# Designing a minibinder against thioredoxin

The target is thioredoxin (TRX) from Mycoplasmopsis.

Target sequence: MTKMFWRDAKSLYENPRNADSIFFILFVLENDLNSRLMKEIVSKVENYFNKYTIIKFIEIDAVESGLYQVPNTRFQVLETPTFCILKNNTVYNLGHNLYPKEILIDWLQEAIN

Starting binder: MTIEELEEFAEEIAEFIVEMDDVDHSDEDAMEKIADKASEILEEIEEVLEESGGDSSPAVRKVLRQIRSLEDMIEHMLGYIEKRLRRSQ

Folding the sequences together gives this model.
């Protein structure tokens, strides 16, 4: 996954040039066990899609994003880990806590199609 | 349990989740063994949650929420494993 500041991630997924790209954004905290575990799971998902350059895997520090525990936001980062799949600047999937790699792979395959 | 013991327990559960995620779905014996171990760990989790779920500090409550999330993950993965085992019968 590519770790970046939130403002840079926003610039990427909001850019119309990236409308055909799929963004997997994982919001984490460094000292959070479940965030660490989900990073391991997502690393395996990223390897599964290693030839699909249209899928961008982004890691965001939840506090740095300004979204952590802020109610009524688009990404609902109330706990960590939280992930979002974006297609054409639209939330395709949103998940909280831990998900198995098979579910994440299925959702990304659906987003590609 | 102390907060340190709860954190260590959560680490052990997370390590087991990685083990479950890596199991070879074509290896029936491995699938059965991981399912049995998952059931044992789920029972241990419930005992820990009952023992620790009373009046507790914010830090302990956070670790217990993490353990509940890990429990949910094991339950989901176990459901997939058991479904696959039944189809191979």
């Amino acid at each position: 996954m590519t770790k970046m500041f939130w403002r840079d991630a926003k610039s990427l997924y909001e850019n119309p040039r990236n409308a055909d790209s799929i963004f997997f954004i994982l919001f984490v905290l460094e000292n959070d066990l479940n965030s660490r575990l989900m990073k391991e799971i997502v690393s395996k998902v990223e390897n599964y899609f290693n030839k699909y350059t249209i899928i961008k895997f982004i890691e965001i520090d939840a506090v740095e994003s300004g979204l952590y525990q802020v109610p009524n936001t688009r990404f609902q980062v109330l706990e960590t880990p939280t992930f979002c799949i974006l297609k054409n600047n639209t939330v395709y999937n949103l998940g909280h806590n831990l998900y198995p790699k098979e579910i994440l792979i299925d959702w990304l395959q659906e987003a590609i199609n | 349990m102390t907060i340190e013991e709860l954190e260590e327990f959560a680490e052990e559960i997370a390590e087991f989740i990685v083990e479950m995620d890596d199991v070879d779905h074509s290896d029936e014996d491995a699938m059965e063994k991981i399912a049995d171990k998952a059931s044992e760990i789920l029972e241990e989790i419930e005992e820990v949650l009952e023992e620790s779920g009373g009046d507790s500090s914010p830090a302990v409550r956070k670790v217990l929420r993490q353990i509940r999330s890990l429990e949910d993950m094991i339950e989901h993965m176990l459901g997939y494993i058991e479904k696959r085992l039944r189809r191979s019968q």

All structures and binding outcomes here are computed, and only experiments could confirm them.

## 1. What does V18N do?

The starting design is the first incumbent, the best binder so far. Its V18, on helix 1, grazes target L37, E40 and K44.

Result: Predicted binding is about the same, so the incumbent stays. N18 hydrogen-bonds to target E40, but that bond may only repay the cost of taking polar groups out of water.

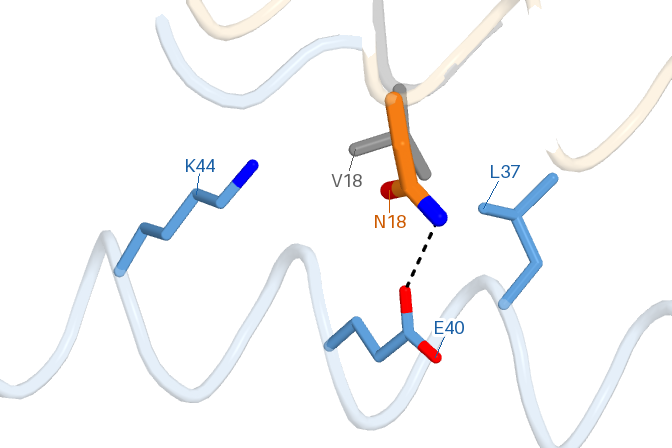
V18N beside target L37, E40 and K44, with the old side chain gray, the new one orange and target residues blue. Here and below, any dashes link polar atoms that lie close in one sampled model; a bond that most other predictions lack is treated as absent in the text.

## 2. How does D22W fare?

Binder D22, on helix 1, forms a salt bridge with target K44.

Result: The model sees no real change, and the incumbent remains. W22 finds no lasting partner, which suggests that the salt bridge is dispensable in this design.

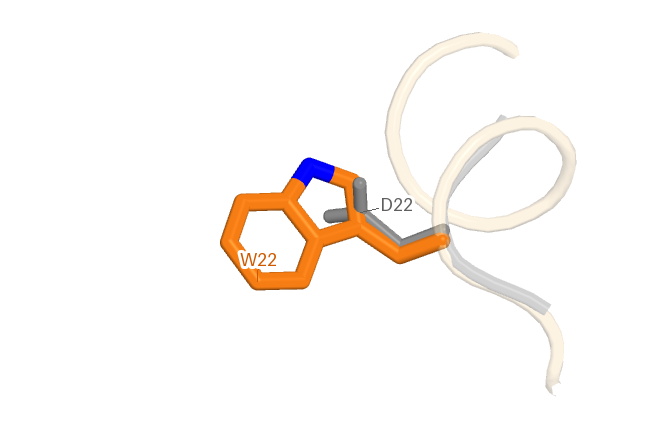
D22W, with the old binder laid onto the new pose and no target residue near enough to draw.

## 3. What comes of A14F+D22Y+M73V?

On binder helix 1, A14 rests against target L33 and D22 pairs with target K44. On helix 3, M73 covers the target's L98, Y99 and P100.

Result: This mutant is far less likely to bind, by the model, and is dropped. It cannot be placed reliably on the target. Phenylalanine may crowd the interface, or valine may fall short of the target loop, but neither effect is isolated.

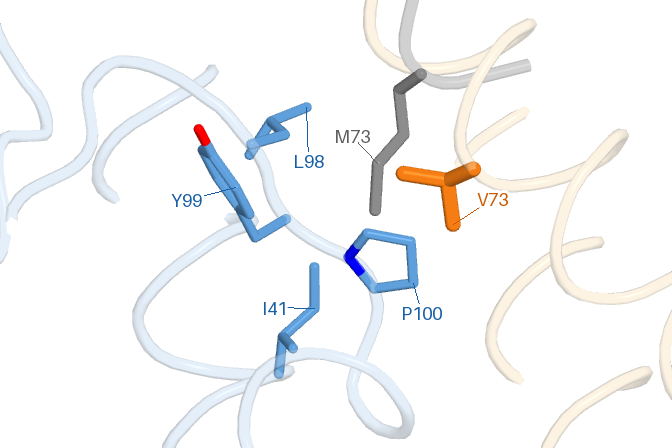
M73V with target I41, L98, Y99 and P100.

## 4. How does V18Y+Q66R+M73I compare?

Binder V18 skims target L37, E40 and K44, while Q66, on helix 3, brushes target D32, L33 and N34. Binder M73 lies against the target's L98–P100 loop.

Result: A large predicted loss leaves the incumbent in place. No dependable pose emerges. Swapping flexible methionine for a branched residue again may hurt, though either of the other replacements could be responsible.

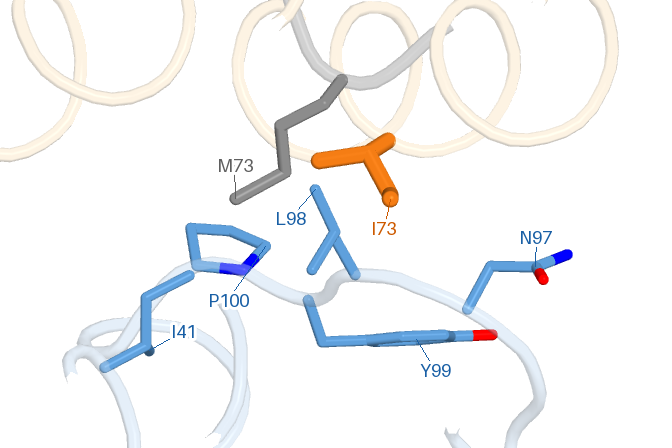
M73I with target I41, N97, L98, Y99 and P100.

## 5. What happens with A14T?

Binder A14 meets L33, on a target helix, with just a methyl group for a side chain.

Result: The model rates binding far less likely and finds no convincing pose, so alanine stays. Threonine adds a branch and a hydroxyl and suits helices less well, so this spot probably needs something small and nonpolar.

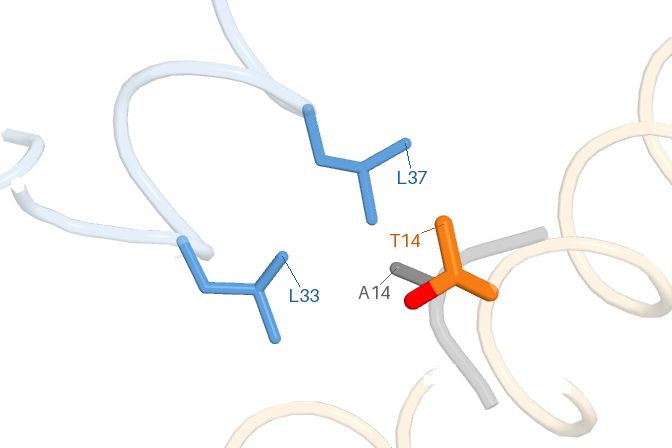
A14T with target L33 and L37.

## 6. What is the effect of Q66H?

Binder Q66 makes only light contact with target D32, L33 and N34.

Result: The predicted loss is large, and the mutant is discarded. With no reliable pose, the cause is uncertain, but a rigid ring may fit poorly where an amide can adjust. Even a lightly engaged position can be sensitive.

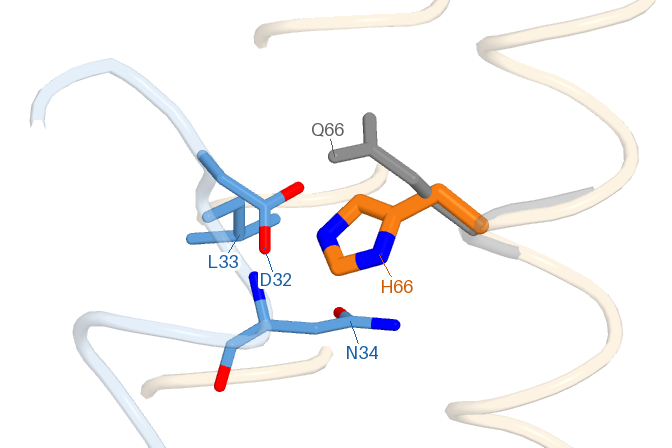
Q66H laid onto the earlier design's pose, with target D32, L33 and N34.

## 7. What does S39E do?

Binder S39 sits on helix 2 and has no stable contact with the target.

Result: Predicted binding is essentially unchanged, and the incumbent holds. E39 has no steady partner either, so the added charge presumably lies too far from the interface to matter.

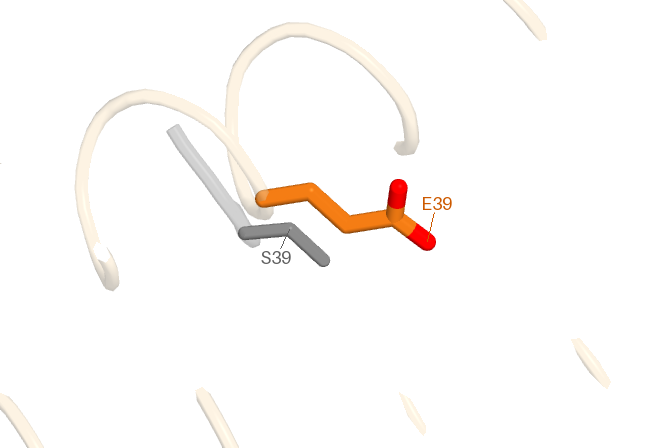
S39E, with no target residue close enough to show.

## 8. How does E11D+I17V+S69A fare?

On binder helix 1, E11 forms a salt bridge with target R36 and I17 leans on target L37. On helix 3, S69 grazes target N34, N97 and L98.

Result: The mutant is less likely to bind, by the model, and is not kept. D11 loses the bridge and only brushes target L33, while V17 still meets target L37. Binder A69 settles against target N97, and Q66 gains a backbone hydrogen bond with target N34. Aspartate's shorter reach is a plausible cause, though it is not tested alone.

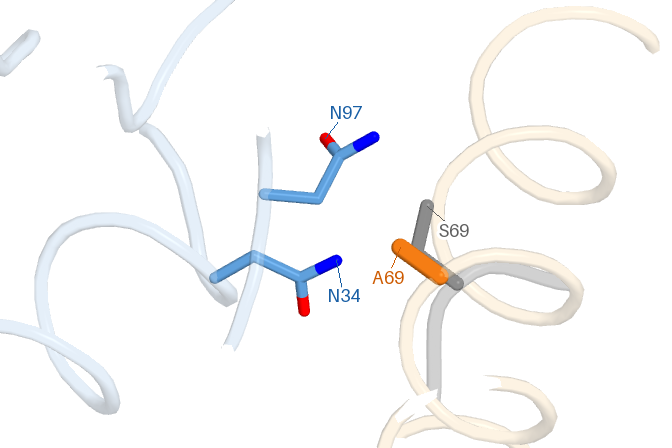
S69A with target N34 and N97.

## 9. What comes of L70Y?

Binder L70, on helix 3, makes a nonpolar contact with target L98.

Result: Modelled binding becomes far less likely, so leucine stays. No trustworthy pose is found. Tyrosine's ring and hydroxyl may be too bulky and polar for this space.

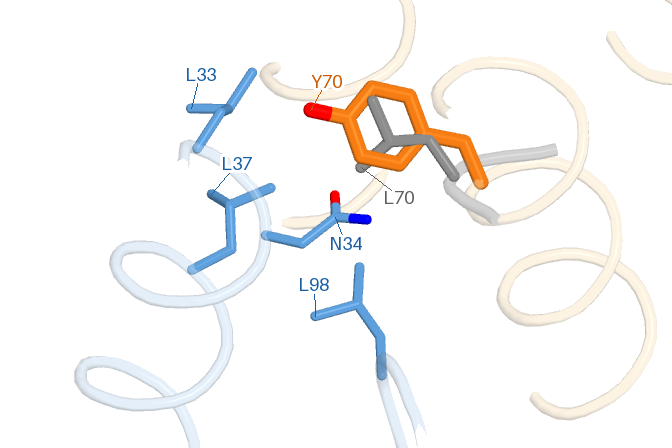
L70Y with target L33, N34, L37 and L98.

## 10. What happens with M73W?

Binder M73 nestles against target L98, Y99 and P100.

Result: This is a predicted loss, and the incumbent stands. W73 keeps those partners, and binder H25, S69 and H76 gain contacts with target E102, N34 and Y99, respectively. However, binder E11, A14 and I17 lose their hold on target R36, L33 and L37. The large ring may tilt helix 1 away from the target helix.

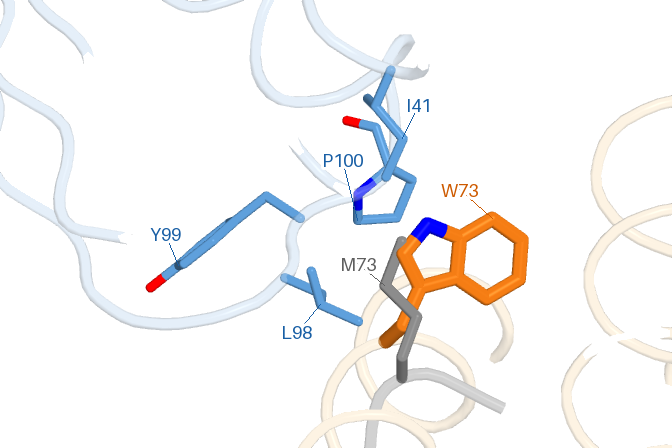
M73W with target I41, L98, Y99 and P100.

## 11. How does Q66N compare?

This replacement shortens binder Q66, which skims target D32, L33 and N34, by one carbon.

Result: A predicted gain makes this mutant the incumbent. N66 hydrogen-bonds to target D32 and rests against target N34, with a backbone hydrogen bond there too. Binder K62 gains a salt bridge with target D32, and binder S69 a hydrogen bond to target N97. The shorter amide seems to match the spacing of this polar patch.

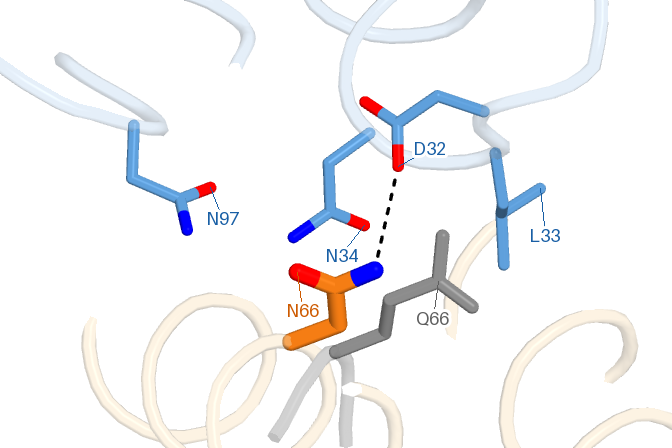
Q66N with target D32, L33, N34 and N97.

## 12. What does V18L+N66R+H76Y do?

Binder V18 brushes target L37 and E40, and N66 bonds to target D32 and N34. Binder H76, on helix 3, sits against target P100.

Result: Binding is less likely, by the model, and the incumbent stays. L18 presses on target L37 and E40, and Y76 on target P100 and I103. R66 meets target L33 but gives up asparagine's bonds. Binder K62 loses its salt bridge, and S69 switches from target N97 to N34. Disrupting the polar network probably outweighs the added packing.

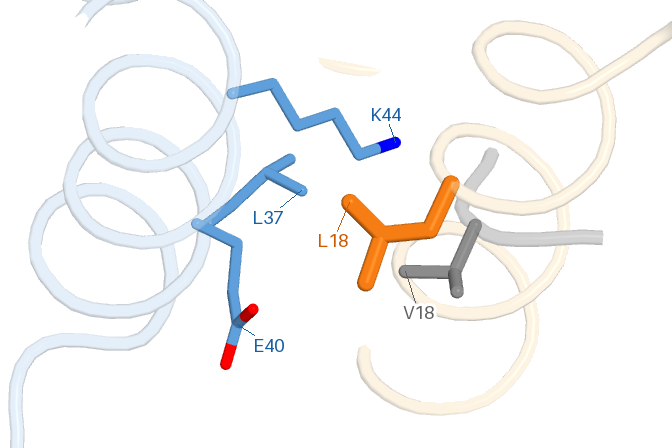
V18L with target L37, E40 and K44.

## 13. What is the effect of S69A alone?

Binder S69 now lies against target N97 and hydrogen-bonds to it.

Result: The model finds this mutant more likely to bind, and it becomes the incumbent. A69 still touches target N97, while binder N66 adds a hydrogen bond to target N34. Removing the hydroxyl may let its neighbor seat better. This hints that mutant 8 suffered from its other replacements, although it also lacked N66.

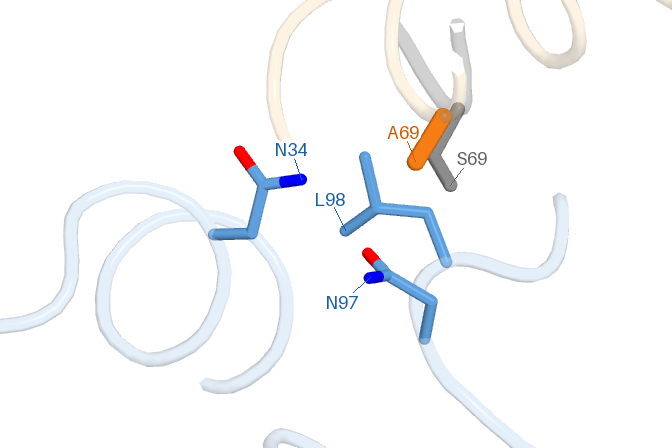
S69A with target N34, N97 and L98.

## 14. What comes of V18L+H76Y+M77E?

Binder V18 lightly touches target L37 and E40, and H76 now only grazes target P100. Binder M77, on helix 3, has no steady partner.

Result: All three replacements carry forward with a predicted gain. L18 fits against target L37 and E40, and Y76 spans target P100 and I103. Fuller packing plausibly offsets placing E77 near the like charge of target E102, though no replacement can be credited alone. Mutant 12 shared L18 and Y76, which points to N66R as its likely problem.

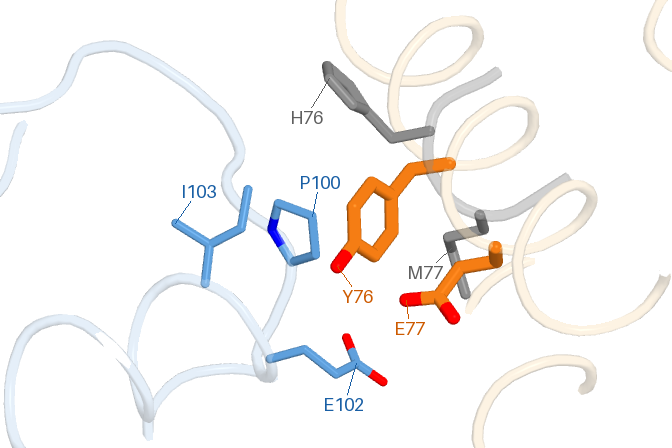
H76Y+M77E with target P100, E102 and I103.

## 15. How does E11Y+A14K+I17V fare?

In the incumbent, E11 and A14 both rest on target L33, and I17 just reaches target L37.

Result: The mutant is set aside after a large predicted loss. K14 contacts target L33 and L37 and forms a salt bridge with target E40. Y11 only brushes target L33, and V17 leans on target L37. Across the interface, binder K62 and N66 lose hydrogen bonds to the target's T80 backbone and N34, respectively. Extra bulk on helix 1 may shift helix 3.

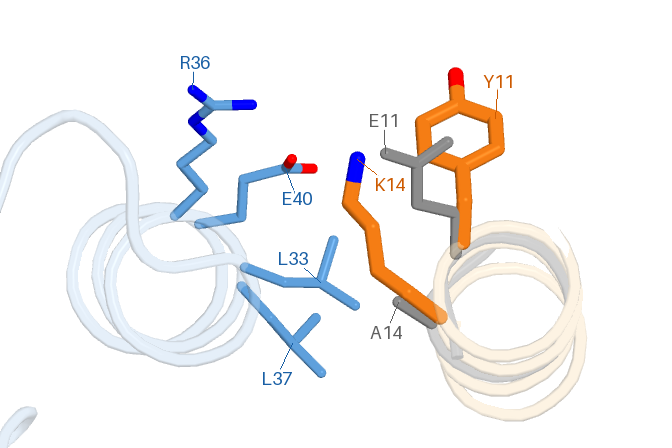
A14K+E11Y with target L33, R36, L37 and E40.

## 16. What happens with E15P+L70M+I74L?

Binder L70 sits against target L98. Neither E15, on helix 1, nor I74, on helix 3, steadily touches the target.

Result: This mutant is more likely to bind, by the model, and takes over as incumbent. M70 meets target L33 instead, while P15 and L74 remain without partners. Binder A14, L18 and D21 gain contacts with target L37, I41 and P100, respectively. D21 loses salt bridges with target K44 and K101 but escapes the like charge of target E102. Flexible methionine, or a helix bent by proline, may reseat the binder; their roles cannot be separated.

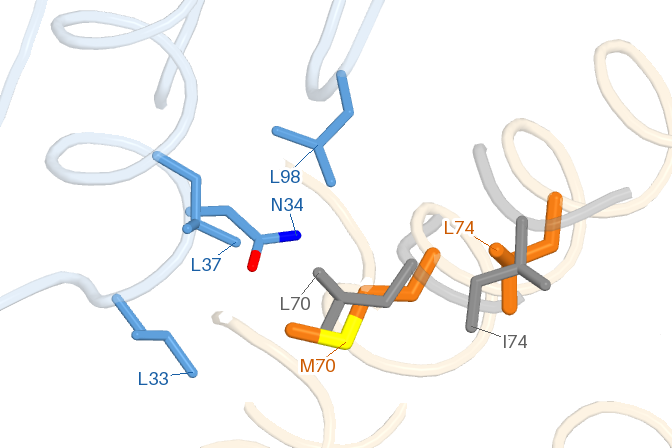
L70M+I74L with target L33, N34, L37 and L98.

## 17. How does I17D+D21L+D22S compare?

On binder helix 1, I17 skims target L37 and L98. D21 lies against target P100 and K101, hydrogen-bonding to the latter's backbone, and D22 forms salt bridges with target K44 and K101.

Result: The computed chance of binding falls sharply, so the incumbent remains. L21 contacts target I41 and K101 and retains a backbone bond, but D17 and S22 merely graze target L37 and K44, respectively. Binder L18, M73 and E77 lose some packing, and E77 nears target E102. Removing acids beside lysines and adding one beside a leucine could both contribute.

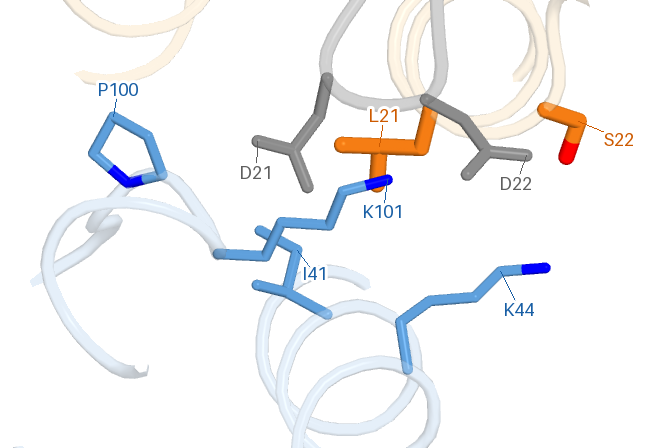
D21L+D22S with target I41, K44, P100 and K101.

## 18. What does M70E do?

Binder M70 lays its nonpolar side chain against target L33.

Result: A large predicted loss keeps methionine in place. E70 makes only glancing contact with target L33, N34, L37 and L98. Binder A14, L18 and D21 lose contacts with target L33, I41 and P100, respectively. Burying a charge among leucines is probably costly enough to loosen the wider interface.

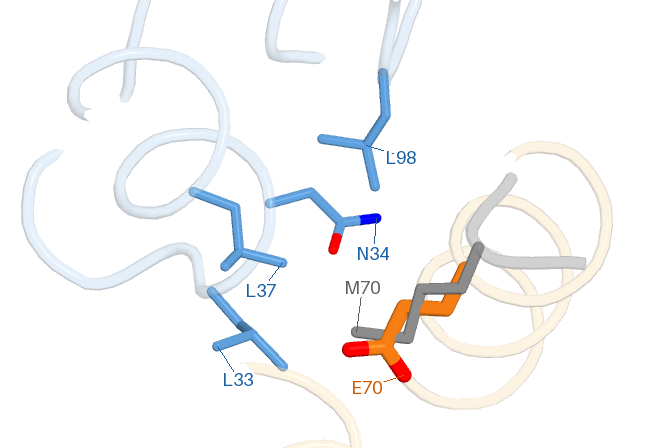
M70E with target L33, N34, L37 and L98.

## 19. What comes of L18M+K62S+E77Q?

Binder L18 fits against target L37, E40 and I41, and E77 against target P100. Binder K62, on helix 3, pairs with target D32 and hydrogen-bonds to the backbone of target T80.

Result: The model judges binding less likely, and the incumbent holds. M18 also reaches target K44, but S62 has no steady partner and Q77 only brushes target P100. Binder R65 loses its salt bridge with target E79, and N66 a hydrogen bond to target N34. Losing the lysine may weaken this polar cluster, though that replacement is not isolated.

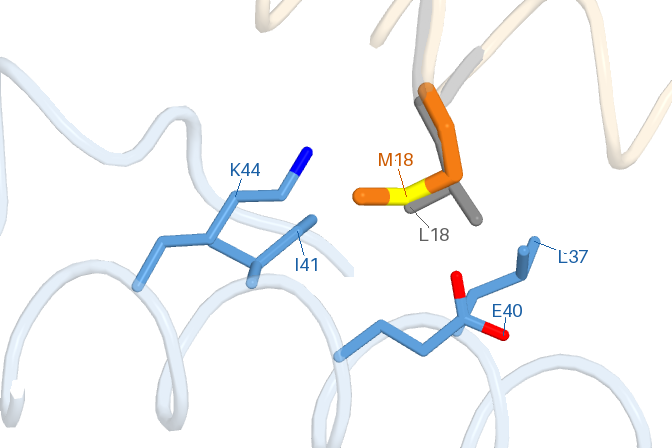
L18M with target L37, E40, I41 and K44.

## What does this target want from a binder?

The best design is mutant 16, which carries E15P+V18L+Q66N+S69A+L70M+I74L+H76Y+M77E and is far more likely to bind than the start, by the model.

Final sequence: MTIEELEEFAEEIAPFILEMDDVDHSDEDAMEKIADKASEILEEIEEVLEESGGDSSPAVRKVLRNIRAMEDMLEYELGYIEKRLRRSQ

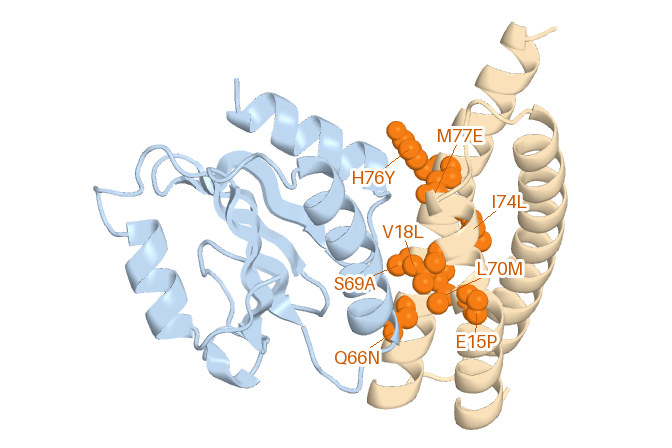
The final complex, with the target pale blue, the binder pale orange and side chains that differ from the start as orange spheres.

The predictions favor a closely fitted nonpolar core on binder helices 1 and 3. Small A14 meets target L33 and L37, L18 covers target L37, E40 and I41, and flexible M70 touches target L33. Binder M73 spans target I41 and the L98–P100 loop, while aromatic Y76 covers target P100 and I103. Support for L18, M70 and Y76 comes from combined replacements.

Beside that core, they favor polar groups of matching reach and charge. The short amide of binder N66 bonds to target D32, N34 and N97, with small A69 alongside. Basic K62 and R65 pair with target D32 and E79. Acidic E11 pairs with target R36, while binder D21 and D22 face target K101 and K44, although D22 was replaceable in the starting design.

The predictions argue against threonine at binder position 14, histidine at 66, tyrosine or glutamate at 70, and tryptophan at 73. Combined mutants also cast doubt on bulk at 14, arginine at 66, branching at 73 and removing the charged side chains at the rim. A new local contact is of little predicted value when it costs the fit elsewhere.